The target is the bacterial sulfur carrier protein ThiS.

Target sequence: MRISVNGETHDVKEQTTIAQLLSELGKNPKFLAVERNRELIPRAKHSDCALEEGDELEIVTLVGGG

Starting nanobody, numbered sequentially along its chain: QVQLQESGGGLVQAGDSLRLSCAASGRINSDSIMGWFRQAPGKEREFVAASAEETHYADSVKGRFTISRNNAKNTVYLQMNSLKPEDTAVYYCVALVEYIDDDTGEEKQGLYWGQGTQVTVSS

In silico complex, binder last:
């Protein structure tokens, strides 16, 4: 299924959660915020939020450098 | 909810210094992550610095910018030294806040942005 992450298309398996997506992207959830369809999804809910076709994610990362 | 008020922007010459301040009010605590993003004309917003358990910096500002924080005032500062024309941007204060909703007992999160303060560095 296809979603948008920070304005770019991203393909994920069906039933992928926000937590799984962050792991696939190599992101540390402690230092970021995720908005799904303009709604902030709290870090505690990332494992319980399954993505749907056409979801628009904005991931705001508050760490620099790699 | 949290309100962020930036100050300290302005017009300076290359090589000059500026210090930005951001005061937070409302439902915020010392465990919150506070930091700075910037956006130059025609470019995407980019991370600059954050104060969490540790301080974090974008590679482009390491060694020139220093973030510091006064938890008693919920205020974060960005000391910008050796400014370059490419540092010209609107600088936004940001806060990532986690709290327990008093009504539901659920963990909540808020992402809050200031209005921005302009920094212009002329050559």
């Amino acid at each position: 299924m296809r979603i948008s992450v920070n304005g770019e298309t991203h393909d994920v398996k069906e039933q992928t959660t926000i937590a799984q997506l962050l792991s696939e992207l190599g992101k540390n959830p402690k230092f970021l915020a995720v908005e799904r369809n303009r709604e902030l999804i709290p870090r505690a809910k990332h494992s319980d939020c399954a993505l749907e076709e056409g979801d628009e994610l904005e991931i705001v990362t508050l760490v620099g450098g790699g | 909810q949290v309100q962020l008020q930036e100050s300290g922007g302005g017009l300076v010459q290359a090589g000059d210094s500026l210090r930005l301040s951001c005061a937070a009010s409302g439902r915020i605590n010392s465990d919150s992550i506070m930091g700075w993003f910037r956006q130059a004309p025609g470019k995407e917003r980019e991370f600059v610095a954050a104060s969490a358990e540790e301080t974090h910096y974008a590679d482009s500002v390491k060694g020139r910018f220093t973030i510091s924080r006064n938890n008693a005032k919920n205020t974060v500062y960005l000391q910008m030294n050796s400014l370059k024309p490419e540092d010209t941007a609107v600088y936004y204060c940001v806060a990532l806040v986690e709290y327990i909703d008093d009504d539901t007992g659920e963990e909540k999160q808020g992402l809050y942005w200031g209005q921005g303060t302009q920094v212009t560095v002329s050559s």

Every structure and every statement about binding here comes from a prediction, not a measurement.

We begin with the nanobody mutant His56Tyr + Gln109Trp. His56, in CDR2, rests on target Val63, while Gln109, in CDR3, lies against target Leu40 and Pro42 and hydrogen-bonds to the backbone of Arg43. Predicted affinity decreases sharply, so the starting design remains the current lead. No reliable bound structure emerges. Tryptophan may be unable to replace glutamine's hydrogen bond, though the tyrosine could share the blame.

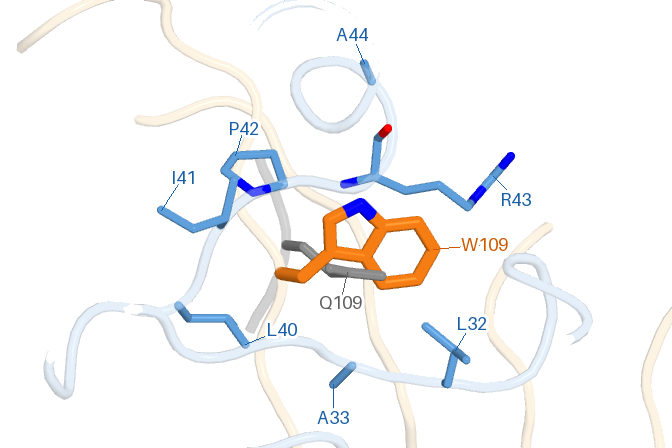
Gln109Trp is shown near target Leu40, Pro42 and Arg43, with the old side chain gray, the new one orange and the target's residues blue. Each close-up shows one of several predicted models, with close polar atoms joined by dashes; a bond that most other predictions lack is treated as absent in the text.

Next comes Ala52Tyr + Leu96Thr. Ala52 of CDR2 touches target Phe31, and Leu96 of CDR3 meets target Leu32 and Leu62. The modelled interaction gets much weaker, and the nanobody cannot be placed with confidence. Threonine probably offers those leucines too little nonpolar surface, and tyrosine may crowd Phe31.

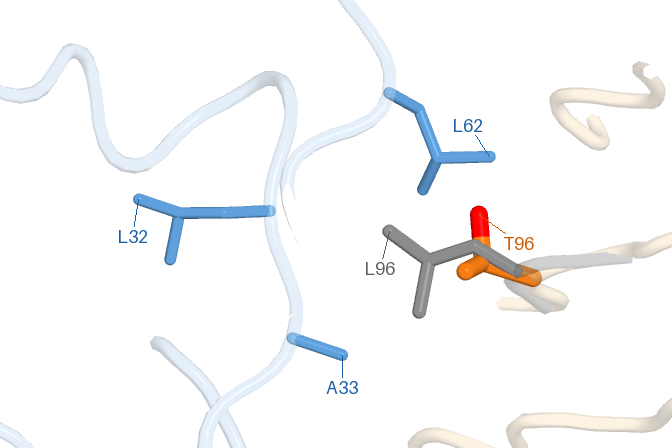
Leu96Thr is shown with target Leu32, Ala33 and Leu62.

Leu96Ser + Gly110Phe changes the same leucine along with a CDR3 glycine that grazes target Leu40. There is a large decrease in predicted affinity, with no dependable contacts to inspect. Small, polar serine could leave a gap beside the target's leucines, while phenylalanine adds a ring where there was no side chain.

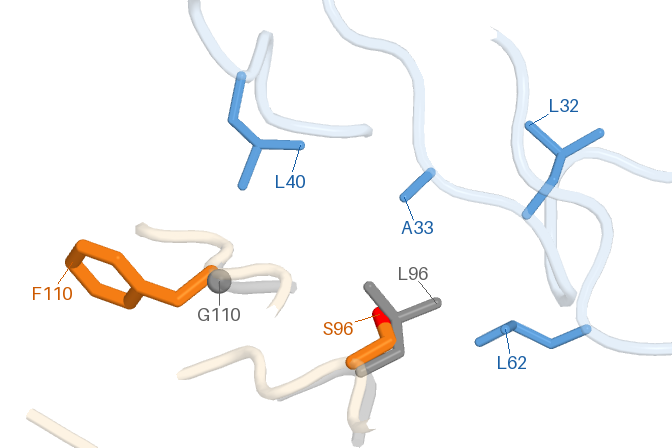
Leu96Ser + Gly110Phe appears with target Leu32, Leu40 and Leu62.

In Ala52Pro + Gly110Glu, the edits fall on the alanine against target Phe31 and the glycine near target Leu40. The modelled interaction gets weaker. Pro52 has no lasting contact with the target, and Glu110 only brushes Leu40. Losing the Phe31 contact is a plausible cost, as is losing glycine's backbone freedom.

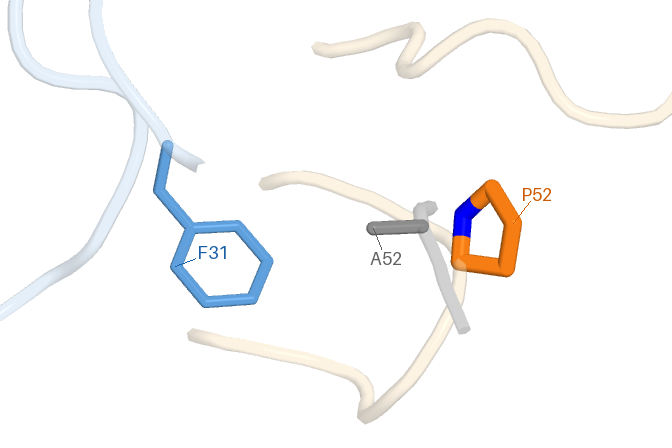
Ala52Pro is drawn beside target Phe31.

Now consider Asp59Glu + Gly110Ala. Asp59, in CDR2, has no regular partner on the target, and Gly110 has just its glancing contact with target Leu40. Predicted affinity decreases. Neither new residue holds a contact, and elsewhere the salt bridge between nanobody Glu53 and target Lys30 disappears. Even conservative edits may therefore shift a loop or the seating of the binder, although we cannot tell which one does so here.

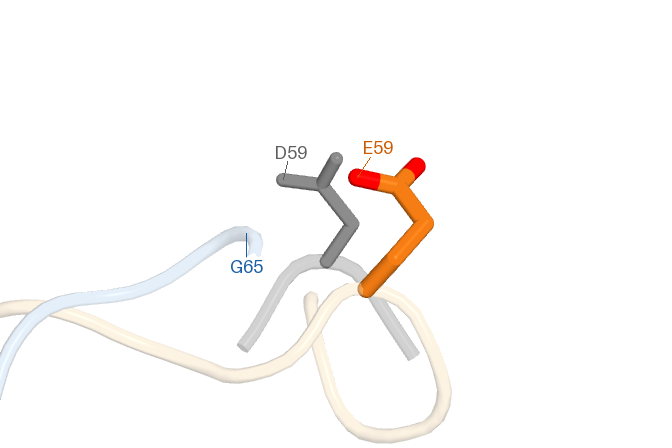
Asp59Glu is shown with target Gly65.

Ala50Val + Asp59Ala pairs another edit of that aspartate with one at CDR2's Ala50, which sits against target Leu62. This mutant makes the modelled interaction far weaker and leaves the binding geometry uncertain. Since only Ala50 touched the target, a reasonable guess is that branched valine does not fit its space.

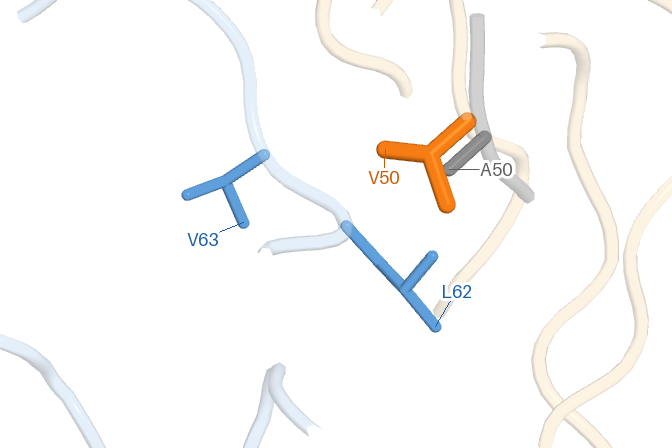
Ala50Val appears beside target Leu62 and Val63.

Ala50Phe + Glu106Asp puts a ring at that same site by target Leu62 and shortens a CDR3 glutamate that just reaches target Lys45. Predicted affinity decreases steeply, and no convincing complex forms in the model. Both larger residues at position 50 are consistent with crowding, though neither is tested alone. A hydrophobic neighbour does not guarantee room for more hydrophobic bulk.

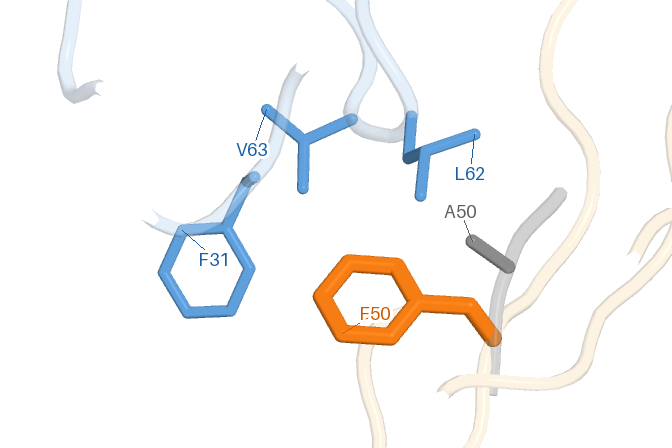
Ala50Phe is drawn with target Phe31, Leu62 and Val63.

Take Ile33Met + Val94Pro. Ile33, in CDR1, spans target Phe31 and Leu62, and Val94, at the base of CDR3, also meets Leu62. The result is a much weaker modelled interaction, without a trustworthy arrangement of the two chains. Proline removes a backbone hydrogen-bond donor and may distort the strand leading into CDR3, while flexible methionine may fit less snugly than isoleucine.

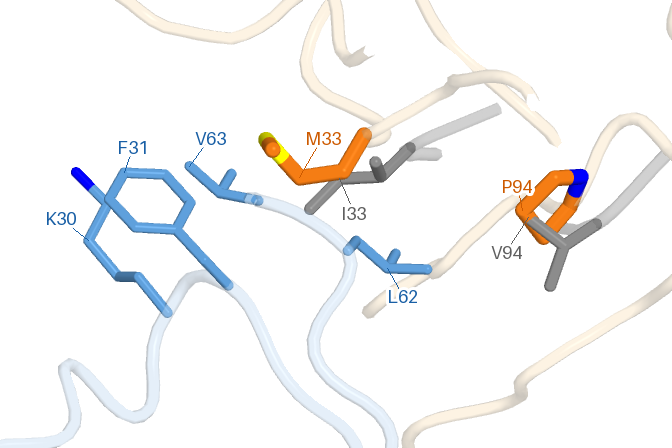
Ile33Met + Val94Pro is shown with target Phe31 and Leu62.

Val94Leu + Leu111Val enlarges the valine on target Leu62 and shrinks a CDR3 leucine that covers target Ala33 and Val60. Predicted affinity decreases greatly, and the new contacts cannot be assigned. Both positions stay hydrophobic and the overall composition is identical, which suggests that shape matters at one or both.

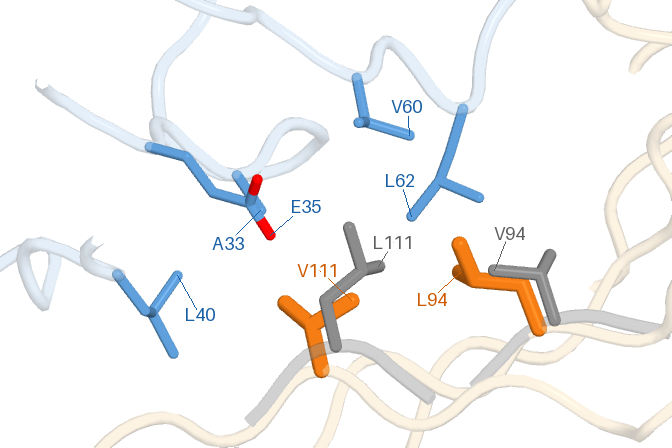
Val94Leu + Leu111Val appears with target Ala33, Val60 and Leu62.

With Tyr57Thr + Ala58Leu we turn to two CDR2 residues that skim target Gly64. The modelled interaction is essentially unchanged, and the current lead stays. Thr57 still skims Gly64, while Leu58 makes no persistent contact. These side chains probably contribute little to the interface.

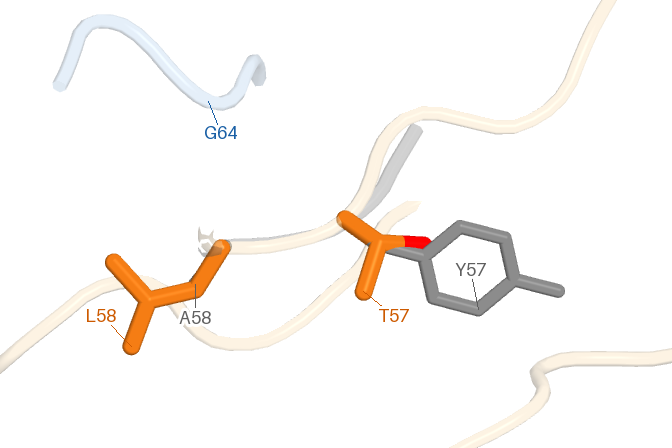
Tyr57Thr + Ala58Leu is drawn near target Gly64.

Leu96Lys + Glu98Arg replaces the leucine against target Leu32 and Leu62, and a CDR3 glutamate that forms a salt bridge with target Arg43. Here the modelled interaction gets far weaker, and the model settles on no clear binding mode. Lysine would bring a charge into a nonpolar patch, and arginine would face another positive charge. Either could account for the loss.

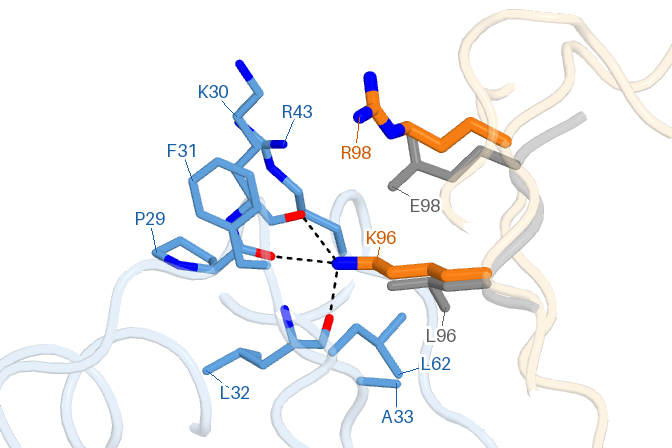
Leu96Lys + Glu98Arg is shown with target Leu32, Arg43 and Leu62.

In Tyr57Arg + Asp59Asn, the old tyrosine lightly touches target Gly64 and the aspartate has no stable contact. Predicted affinity holds about level, and the edits are not kept. Arg57 remains at the fringe of Gly64, and Asn59 finds no partner. This edge of the nanobody seems to tolerate a change in charge.

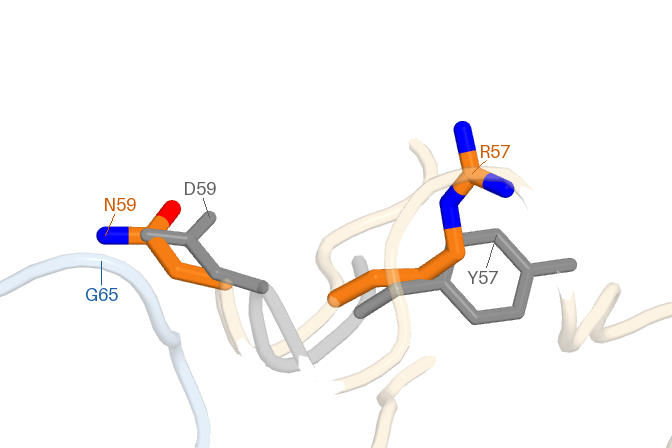
Tyr57Arg + Asp59Asn appears with target Gly65.

Ala52Phe + Gly110Ala returns to the alanine on target Phe31 and the glycine bordering target Leu40. We see a decrease in predicted affinity, with a complex too uncertain to show whether the two rings meet. Every replacement at 52 or 110 has come with a predicted loss, so both may need to stay small, but each was accompanied by another edit.

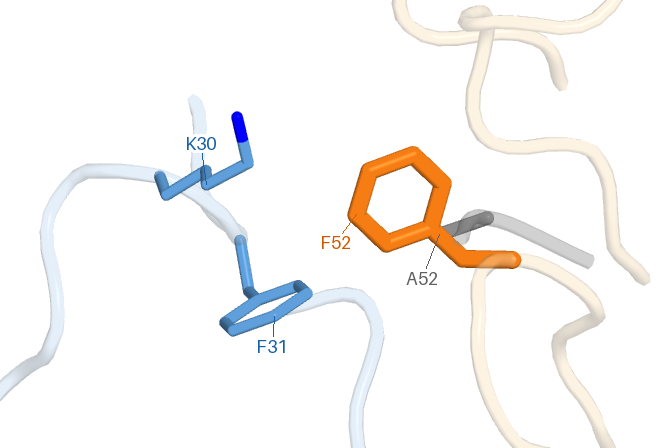
Ala52Phe is drawn with target Lys30 and Phe31.

Ile33Val + Asp59Pro trims the isoleucine lying across target Phe31 and Leu62 and replaces the aspartate that lacks a target partner. The modelled interaction gets weaker, and the nanobody's position is unresolved. Valine, one carbon smaller, may cover the pair less well, or proline may strain the end of CDR2.

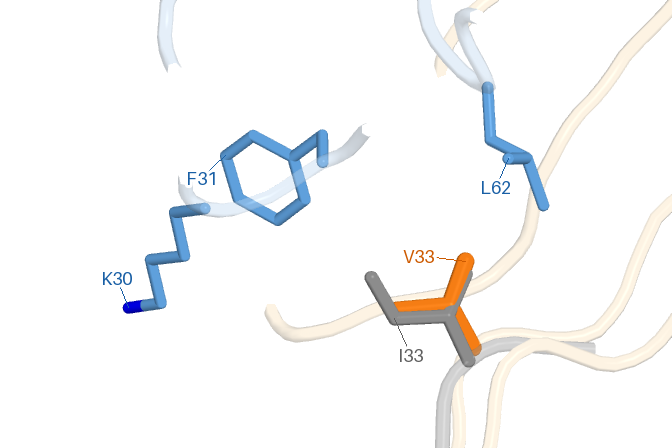
Ile33Val is shown with target Lys30, Phe31 and Leu62.

Tyr57Gly + Gln109His edits the tyrosine at the edge of target Gly64 and the glutamine that lies on target Leu40 and Pro42 while hydrogen-bonding to the Arg43 backbone. The modelled interaction gets much weaker, and no bound arrangement is certain enough to interpret. Position 57 has accepted threonine and arginine, whereas both mutants lacking Gln109 have fared very poorly, so suspicion falls on losing the glutamine's reach and hydrogen bond. Glycine could also loosen CDR2.

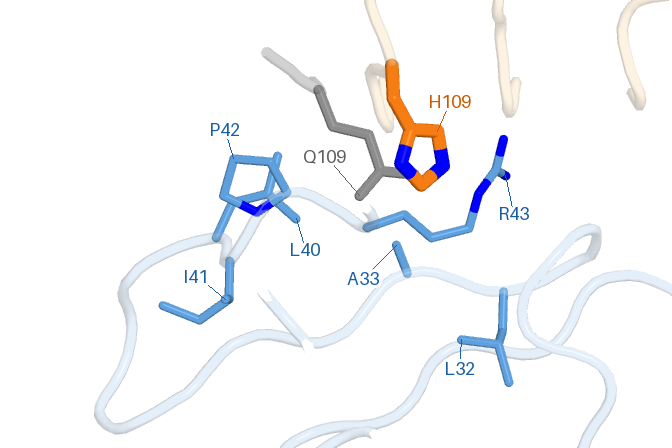
Gln109His appears with target Leu40, Pro42 and Arg43.

Thr55Pro + Glu107Pro places a proline in each of two loops. Thr55, in CDR2, makes no consistent target contact, and Glu107, in CDR3, leans on target Ala44. Predicted affinity increases, and this mutant becomes the current lead. Pro55 still has no partner and Pro107 still leans on Ala44, so these contacts do not explain the gain. Proline may steady a loop in a shape suited to binding, but the two edits cannot be separated.

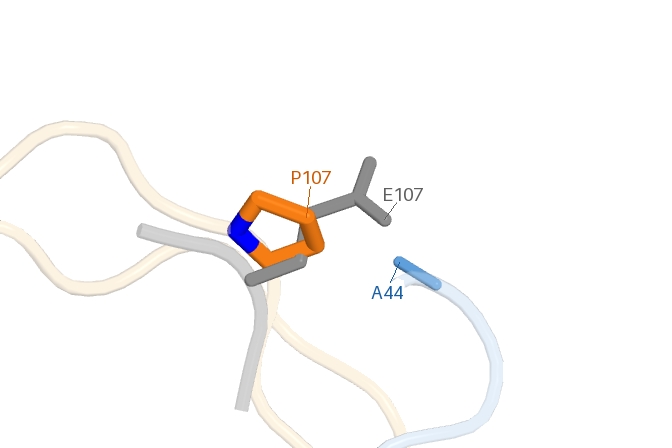
Glu107Pro is drawn beside target Ala44.

Glu54Gly + Lys108Met is made with both prolines in place. Glu54, in CDR2, has no lasting partner on the target, and Lys108, in CDR3, only brushes target Pro42. The modelled interaction gets stronger, and this mutant takes over as the current lead. Gly54 holds no contact, but Met108 now rests against Pro42. An uncharged, nonpolar side chain probably suits that proline's ring better than lysine does, although glycine might also help CDR2 turn beside Pro55.

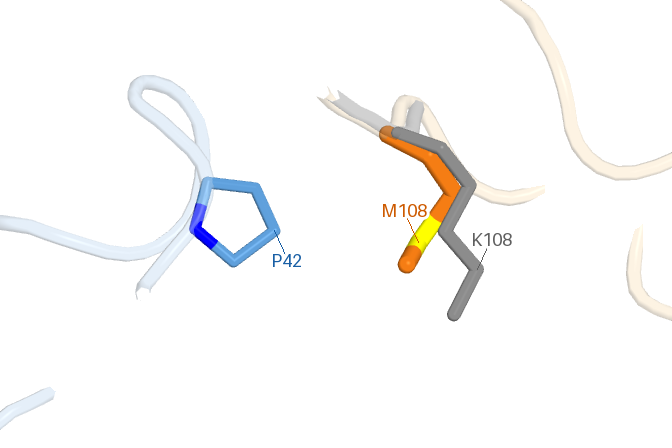
Lys108Met is shown with target Pro42.

The best design overall therefore carries Glu54Gly + Thr55Pro + Glu107Pro + Lys108Met. Its predicted affinity is far higher than that of the start, though confidence in the modelled interface is only moderate. Two unedited nanobody residues also do more in this complex: Glu106 forms a salt bridge with target Lys45, and Glu53 lies against target Phe31 while keeping its bridge to Lys30.

Final nanobody: QVQLQESGGGLVQAGDSLRLSCAASGRINSDSIMGWFRQAPGKEREFVAASAEGPHYADSVKGRFTISRNNAKNTVYLQMNSLKPEDTAVYYCVALVEYIDDDTGEPMQGLYWGQGTQVTVSS

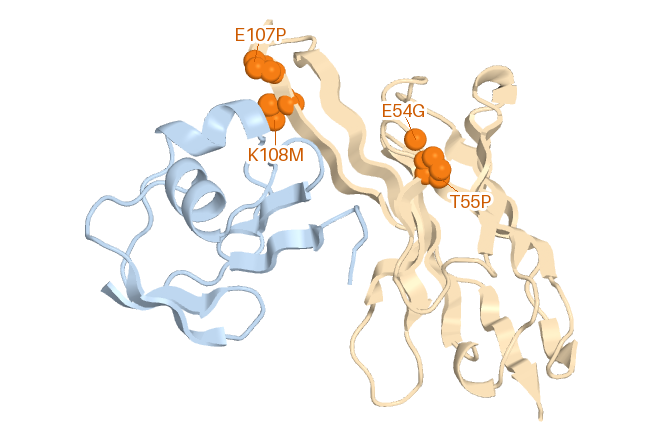
The whole final complex is shown with the target pale blue, the nanobody pale orange and the side chains that differ from the start as orange spheres.

What, then, does ThiS want from a binder? Every edit came in a pair, so preferences at single positions are inferences. The predictions favor a closely fitted hydrophobic core, with nanobody Ile33, Val94 and Leu96 around target Leu62, and Leu111 on target Ala33 and Val60. The nanobody's framework residues Phe37, Phe47 and Trp113, never edited, complete that surface. Around it, the predictions favor a glutamine at 109 to reach the backbone of target Arg43, and the best model has glutamates at 53, 98 and 106 facing target Lys30, Arg43 and Lys45.

The predicted gains come at the rim, with nonpolar Pro107 and Met108 against target Ala44 and Pro42, accompanied by Gly54 and Pro55 in CDR2. Nanobody positions 57 to 59 tolerate some variety. The predictions argue against added bulk at nanobody Ala50, Ala52 or Gly110, polar or charged residues at 96, a positive charge at 98, and reshaping the core side chains, even with other hydrophobic residues.